# Tuning a nanobody against YtrA

The starting design is a nanobody that lies along the N-terminal segment of YtrA, an HTH-type transcriptional repressor from Clostridium.

Target: MFLRIDLESEEPIYLQIRNEVIKGIAKGEIVEGDELPSVRALAEEIGVNMHTVNKSYALLKEDGYVRMDRRKGAVISFSLDDSNRKFRRNMEKDMELMVAQCINRGISEEEAKKNIEELFKKFNS

Starting nanobody: QLQLVESGGGLVQAGGSMRLSCAASRNVDLKTMGWHRQAPGKQRELVAKIGRYVIIEADSVKGRFTISRDNTKNTVYLQMNSLKVEDTAVYYCAARLSPGAEPYWGQGTQVTVSS

Computed backbone of the complex, before any changes:
Amino acid sequence: MFLRIDLESEEPIYLQIRNEVIKGIAKGEIVEGDELPSVRALAEEIGVNMHTVNKSYALLKEDGYVRMDRRKGAVISFSLDDSNRKFRRNMEKDMELMVAQCINRGISEEEAKKNIEELFKKFNS
Amino acid sequence: QLQLVESGGGLVQAGGSMRLSCAASRNVDLKTMGWHRQAPGKQRELVAKIGRYVIIEADSVKGRFTISRDNTKNTVYLQMNSLKVEDTAVYYCAARLSPGAEPYWGQGTQVTVSS
Repeated sequence: MFLRIDLESEEPIYLQIRNEVIKGIAKGEIVEGDELPSVRALAEEIGVNMHTVNKSYALLKEDGYVRMDRRKGAVISFSLDDSNRKFRRNMEKDMELMVAQCINRGISEEEAKKNIEELFKKFNS
Repeated sequence: QLQLVESGGGLVQAGGSMRLSCAASRNVDLKTMGWHRQAPGKQRELVAKIGRYVIIEADSVKGRFTISRDNTKNTVYLQMNSLKVEDTAVYYCAARLSPGAEPYWGQGTQVTVSS
């Protein structure tokens, strides 16, 4: 499994790292118990400071995808109970704005639903 | 100490496909390897690189080129699809044996995309 990082993107590297891990979990390529690369090793490979990687791992811990182990570093370990309520509130707000953007841009409900279906199929492959 | 030998270049029509190979003279497992290219009159630019944990691809080739490696052969590949005339360049293989070291470079292989 590889993290795909785009150094030319406007998206901050720490968000790219976080999002690549979340997508890897959804695809089943990253599973519970897996150890993420050490902060130093990943920072060196991408060419960023360690603070950038630490920030990404801290977000993954806050989201309930990672725990920190003194010997193993960042380990995939699911603790989603507390974060699920916050996620659902944010999802509702984000979906409302997404639907409004679709309406204003002439993107039909049918097209939007089809796009969502394709994304779920992408992760089930 | 390390030698990198590119192969697979040549002439191809726009829209076509081509695969470049870069064989290393010794074990490069877990090392960062990649492809750069240089068109006439332009600076050498990163195309794609593959390390232990990370793949980085230039925006200009994203979705069209795929980097991969076969560690049993000490070889890195660049699969190039949907080739465009602007992809015409000399393609160089590069490898770093340690994070702070200067890269080793191959001699380059010419890729020419005709309209």

Every structure and outcome here is predicted by computation, and none is measured. Numbering runs sequentially along each chain, without an antibody scheme.

CDR2 makes most of the contacts. Its Y53 and I55 pair backbone to backbone with the target's N-terminal segment, while its V54 reaches a neighbouring helix. Binder E57 and K62 form salt bridges with target R4 and D6, respectively.

Each candidate alters the current lead, initially this nanobody, and is compared with it. Only a higher-ranking candidate passes its substitutions on.

## T to F at position 32, G to F at position 51

T32 in CDR1 has no steady target contact, and G51 in CDR2 only grazes target F2 and E45. What do aromatic rings do here?

Result: The ranking hardly moves. F51 rests against target E45, to no evident benefit, and F32 finds no lasting partner.

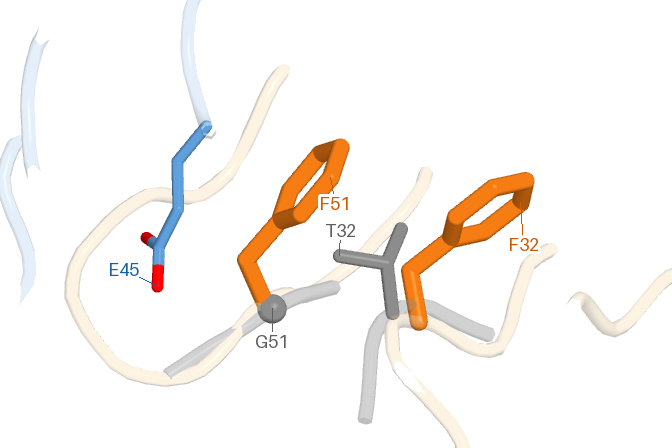
Positions 32 (T to F) and 51 (G to F) are shown with old side chains gray, new ones orange and target E45 blue. Only one of the repeated predictions is pictured each time, with dashes for its possible hydrogen bonds; a bond that most other predictions lack is treated as absent in the text.

## V to R at position 54

V54 nestles against target I5, E45 and I46, and its backbone hydrogen-bonds to E45. How does a positive charge fare?

Result: This candidate ranks far lower, with no reliable placement on the target. Arginine is probably too long and charged for this partly hydrophobic site.

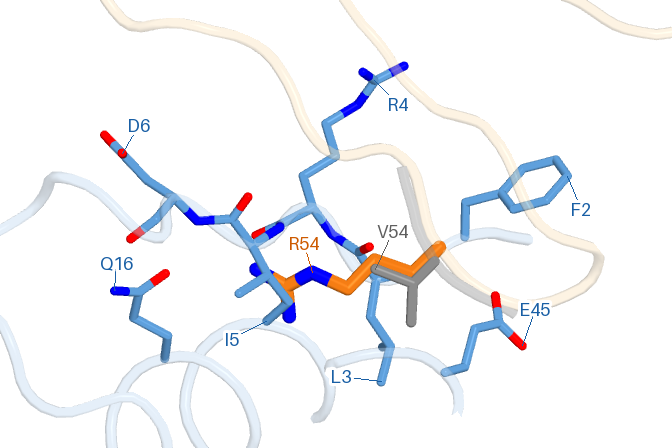
V to R at position 54 is overlaid on the earlier pose, near target I5 and E45.

## V to A at position 54, I to F at position 56

V54 touches target I5, E45 and I46, while I56 touches target L7. What if one shrinks and the other grows?

Result: The pair ranks lower. A54 keeps the backbone bond but loses valine's packing, while F56 reaches target I5, L7 and I46. The lost packing may be responsible, though neither substitution is tested alone.

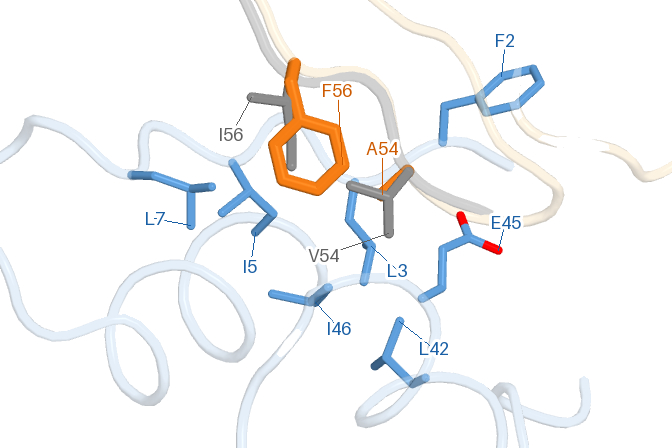
Positions 54 (V to A) and 56 (I to F) appear with target I5, L7 and I46.

## Y to D at position 53

Y53 lies against target P37 and E45, with backbone hydrogen bonds to target L3 and E45. Can aspartate take its place?

Result: Aspartate ranks lower. The backbone bonds and P37 contact survive, but a negative charge now sits beside target E45. Repulsion and loss of the ring may both contribute.

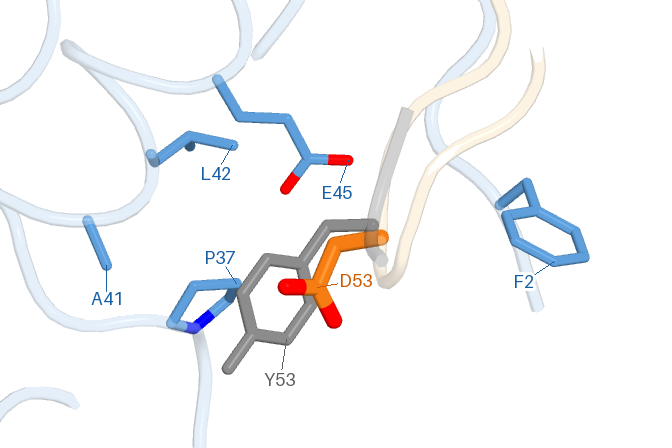
Y to D at position 53 appears with target P37 and E45.

## V to T at position 54

Threonine resembles valine in shape but carries a hydroxyl. How does it fit valine's site among target I5, E45 and I46?

Result: It ranks about level. T54 retains the I46 packing and backbone bond, and adds a hydrogen bond to target E45, perhaps offsetting the packing it gives up.

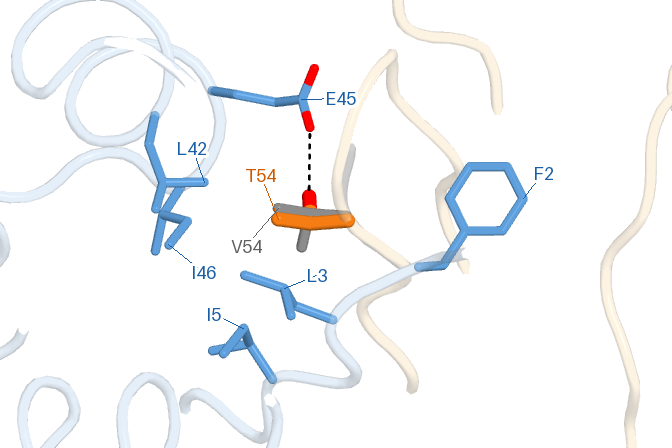
V to T at position 54 appears with target I5, E45 and I46.

## Y to W at position 53, V to T at position 54

Y53 covers target P37 and E45, and V54 meets target I5, E45 and I46. What does a larger ring do alongside threonine?

Result: Little changes in rank. W53 extends the packing to target A41, and T54 again hydrogen-bonds to target E45. Both seem to be adequate stand-ins.

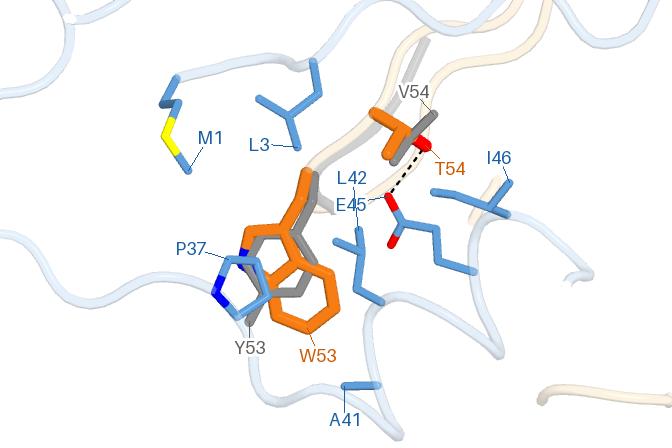
Positions 53 (Y to W) and 54 (V to T) appear with target P37, A41 and E45.

## Y to W at position 53, E to P at position 102

Y53 leans on target P37 and E45, while E102 in CDR3 has no persistent contact. How does tryptophan fare with proline?

Result: The candidate roughly ties the current lead. W53 keeps tyrosine's contacts and adds target M1, apparently to little effect. P102 remains unengaged.

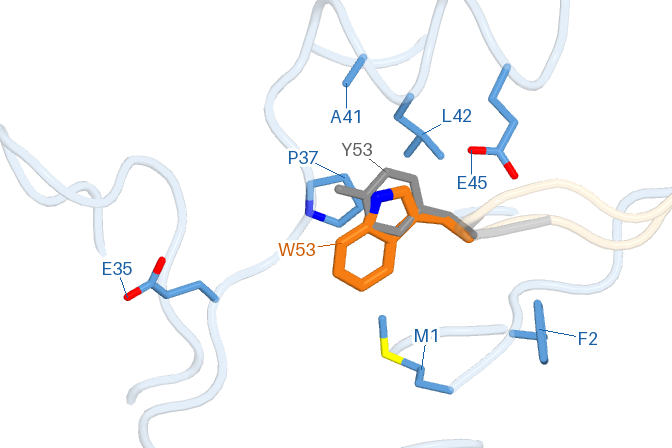
Y to W at position 53 appears with target M1, P37 and E45.

## Y to W at position 53

What happens when only the ring against target P37 and E45 changes?

Result: The rank is essentially unchanged. W53 holds the backbone bonds and touches target P37. Its other packing varies between candidates, suggesting that those contacts matter little.

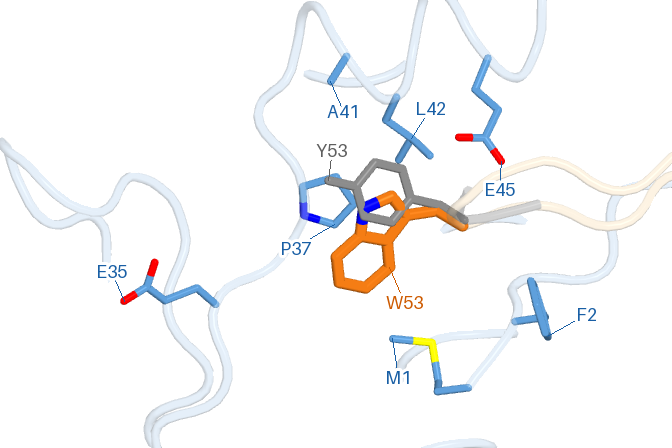
The lone Y to W at position 53 appears with target P37 and E45.

## I to M at position 56

I56 touches target L7. Does a longer, more flexible side chain matter?

Result: Methionine ranks about the same. It reaches target I5 and I46 as well as L7, so wider contact need not lift a design.

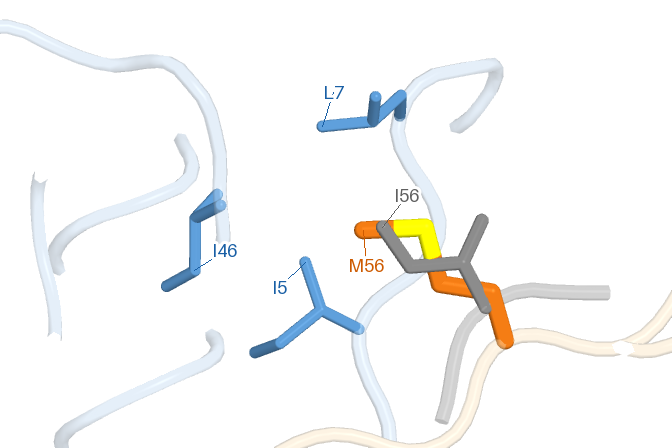
I to M at position 56 appears with target I5, L7 and I46.

## K to T at position 31

K31 in CDR1 makes no sustained target contact. What does a short, neutral replacement do?

Result: This candidate ranks higher and becomes the current lead. T31 has no steady partner either, so the contacts do not explain the gain.

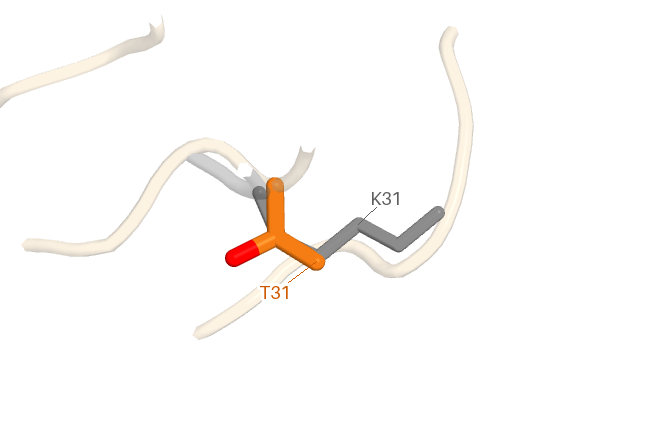
K to T at position 31 has no target residue close enough to draw.

## Y to S at position 53

Y53 spans target P37 and E45. How does a small hydroxyl-bearing residue compare?

Result: Serine ranks lower. It keeps the backbone bonds and hydrogen-bonds to target E45, but the ring's packing disappears, as does binder P99's contact with target E44. Position 53 seems to prefer an aromatic.

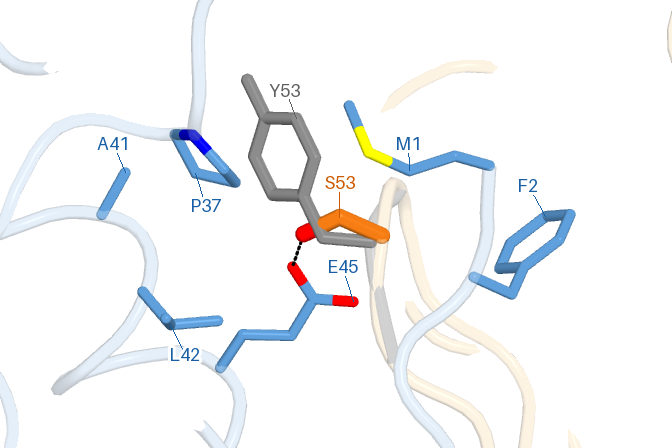
Y to S at position 53 appears with target P37 and E45.

## I to D at position 50, I to V at position 56

In the current lead, I50 touches target F2, and I56 touches target I5 and L7. What follows from charging one and shortening the other?

Result: The design ranks far lower, and its pose is uncertain. A charge against hydrophobic F2 is a plausible cause, but the two effects cannot be separated.

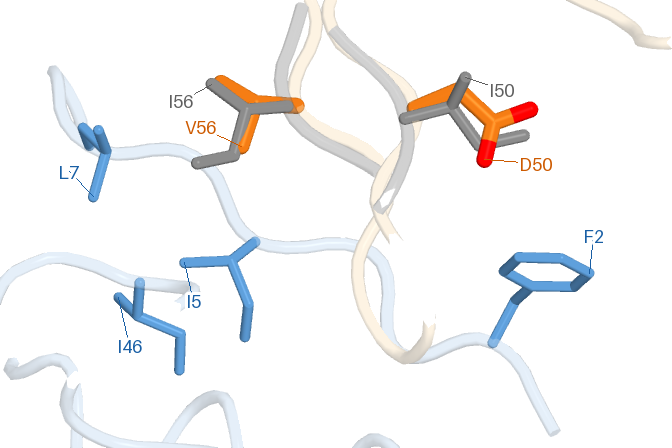
Positions 50 (I to D) and 56 (I to V) appear with target F2, I5 and L7.

## I to M at position 50, I to D at position 55

Both isoleucines contact target F2. I55 also touches target R4 and pairs with the backbone of target L3 and I5. How do methionine and aspartate serve?

Result: They rank far lower, and no dependable pose emerges. Aspartate may disrupt the packing around F2, although methionine could contribute.

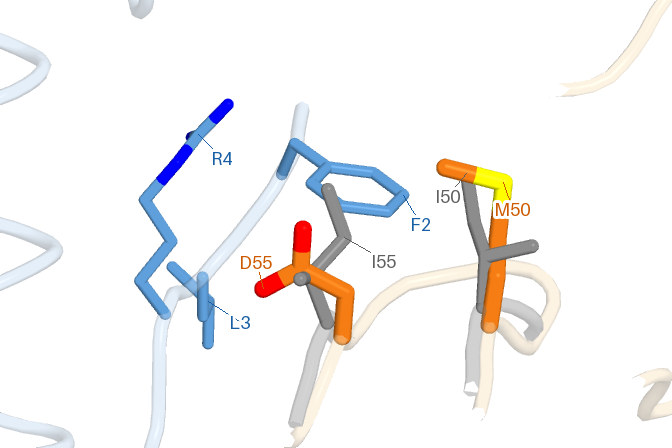
Positions 50 (I to M) and 55 (I to D) appear with target F2, L3 and R4.

## R to Q at position 52, I to N at position 55

R52 bonds through its backbone to target E45, while I55 presses against target F2 and R4. What do neutral amides do?

Result: This pair ranks far lower. The backbone bonds persist at both positions, but N55 loses isoleucine's packing, the likelier cause.

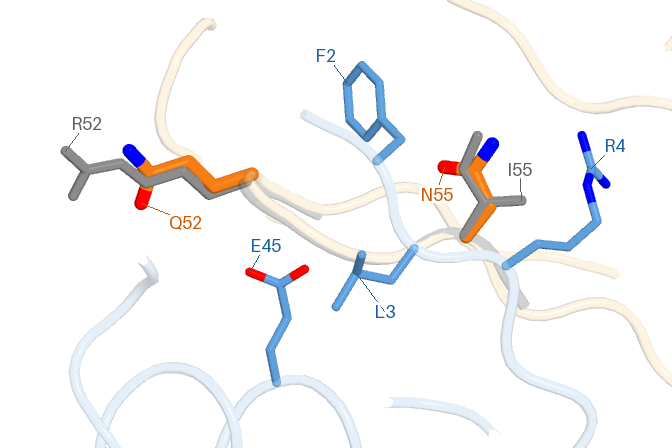
Positions 52 (R to Q) and 55 (I to N) appear with target F2, R4 and E45.

## I to A at position 55

What if I55, lying against target F2 and R4, stays nonpolar but shrinks?

Result: Alanine alone ranks far lower. It preserves the backbone pairing and R4 contact but no longer reaches F2. Elsewhere, binder I67 and R69 gain contacts with target R4 and F2, while binder D59 loses its backbone bond to target E8 and binder P99 leaves target E44. Hydrophobic bulk at 55 probably anchors the interface.

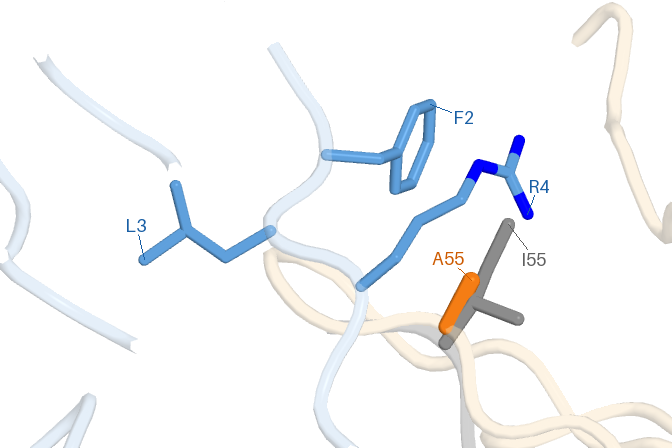
I to A at position 55 appears with target F2, L3 and R4.

## L to T at position 97, G to P at position 100

Neither CDR3 residue touches the target consistently. How does changing both affect the design?

Result: It ranks higher, and both substitutions join T31 in the current lead. Neither makes a steady contact. Proline may stiffen the loop, but the gain belongs to the pair.

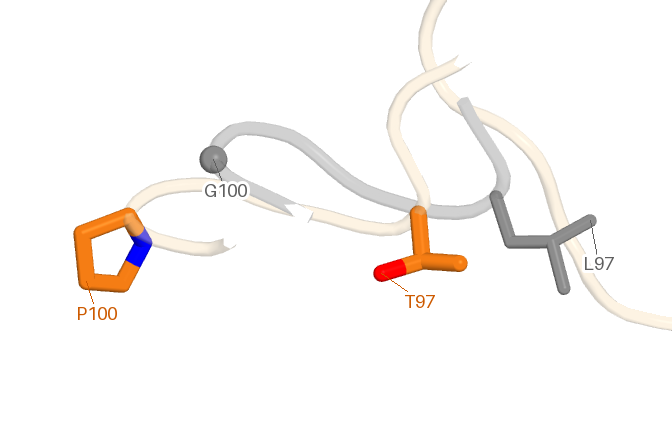
Positions 97 (L to T) and 100 (G to P) have no target residue near enough to show.

## V to P at position 28

V28 in CDR1 lacks a regular target partner. What does proline do here?

Result: Proline ranks higher and is kept. P28 makes no steady contact itself, but binder I56 now reaches target I46, possibly through an indirect effect of loop shape.

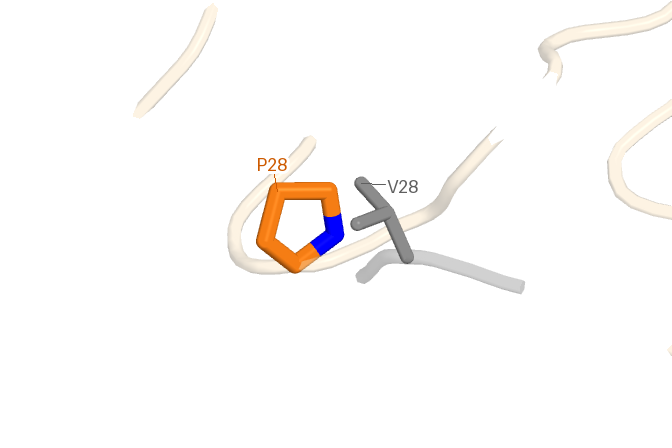
V to P at position 28 has no target residue within drawing range.

## The resulting design

The best design combines P28, T31, T97 and P100 and ranks far higher than the start.

Final nanobody: QLQLVESGGGLVQAGGSMRLSCAASRNPDLTTMGWHRQAPGKQRELVAKIGRYVIIEADSVKGRFTISRDNTKNTVYLQMNSLKVEDTAVYYCAARTSPPAEPYWGQGTQVTVSS

Its interface is confidently predicted, with the CDR2 sequence intact. Binder T32 and K49 now contact target E45, while binder S98 and P100 meet target E44.

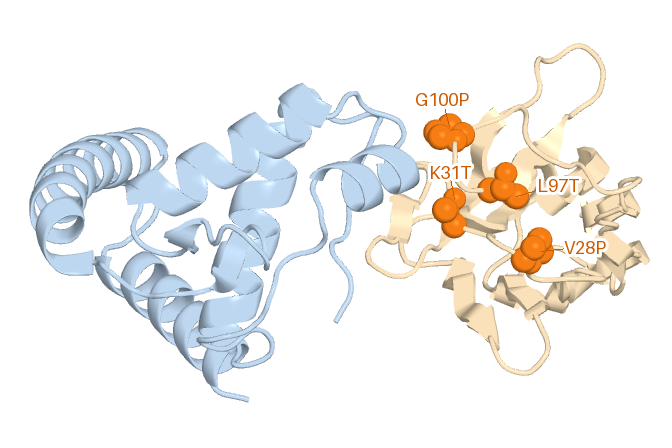
The whole complex shows the target in pale blue, the binder in pale orange and substituted side chains as orange spheres.

## What YtrA wants from a binder

The predictions favor a CDR2 that pairs with the backbone of target L3 and I5, flanked by salt bridges to target R4 and D6. In the binder, they favor isoleucine at 55, and probably a hydrophobic residue at 50, against target F2. Position 53 suits tyrosine or tryptophan, 54 a compact valine or threonine, and 56 isoleucine or methionine. Beyond this core, they favor P28, T31, and T97 together with P100.

The substitutions to avoid, on these predictions, are small or polar residues at 55, arginine at 54, aspartate or serine at 53 and, less certainly, alanine at 54 or aspartate at 50.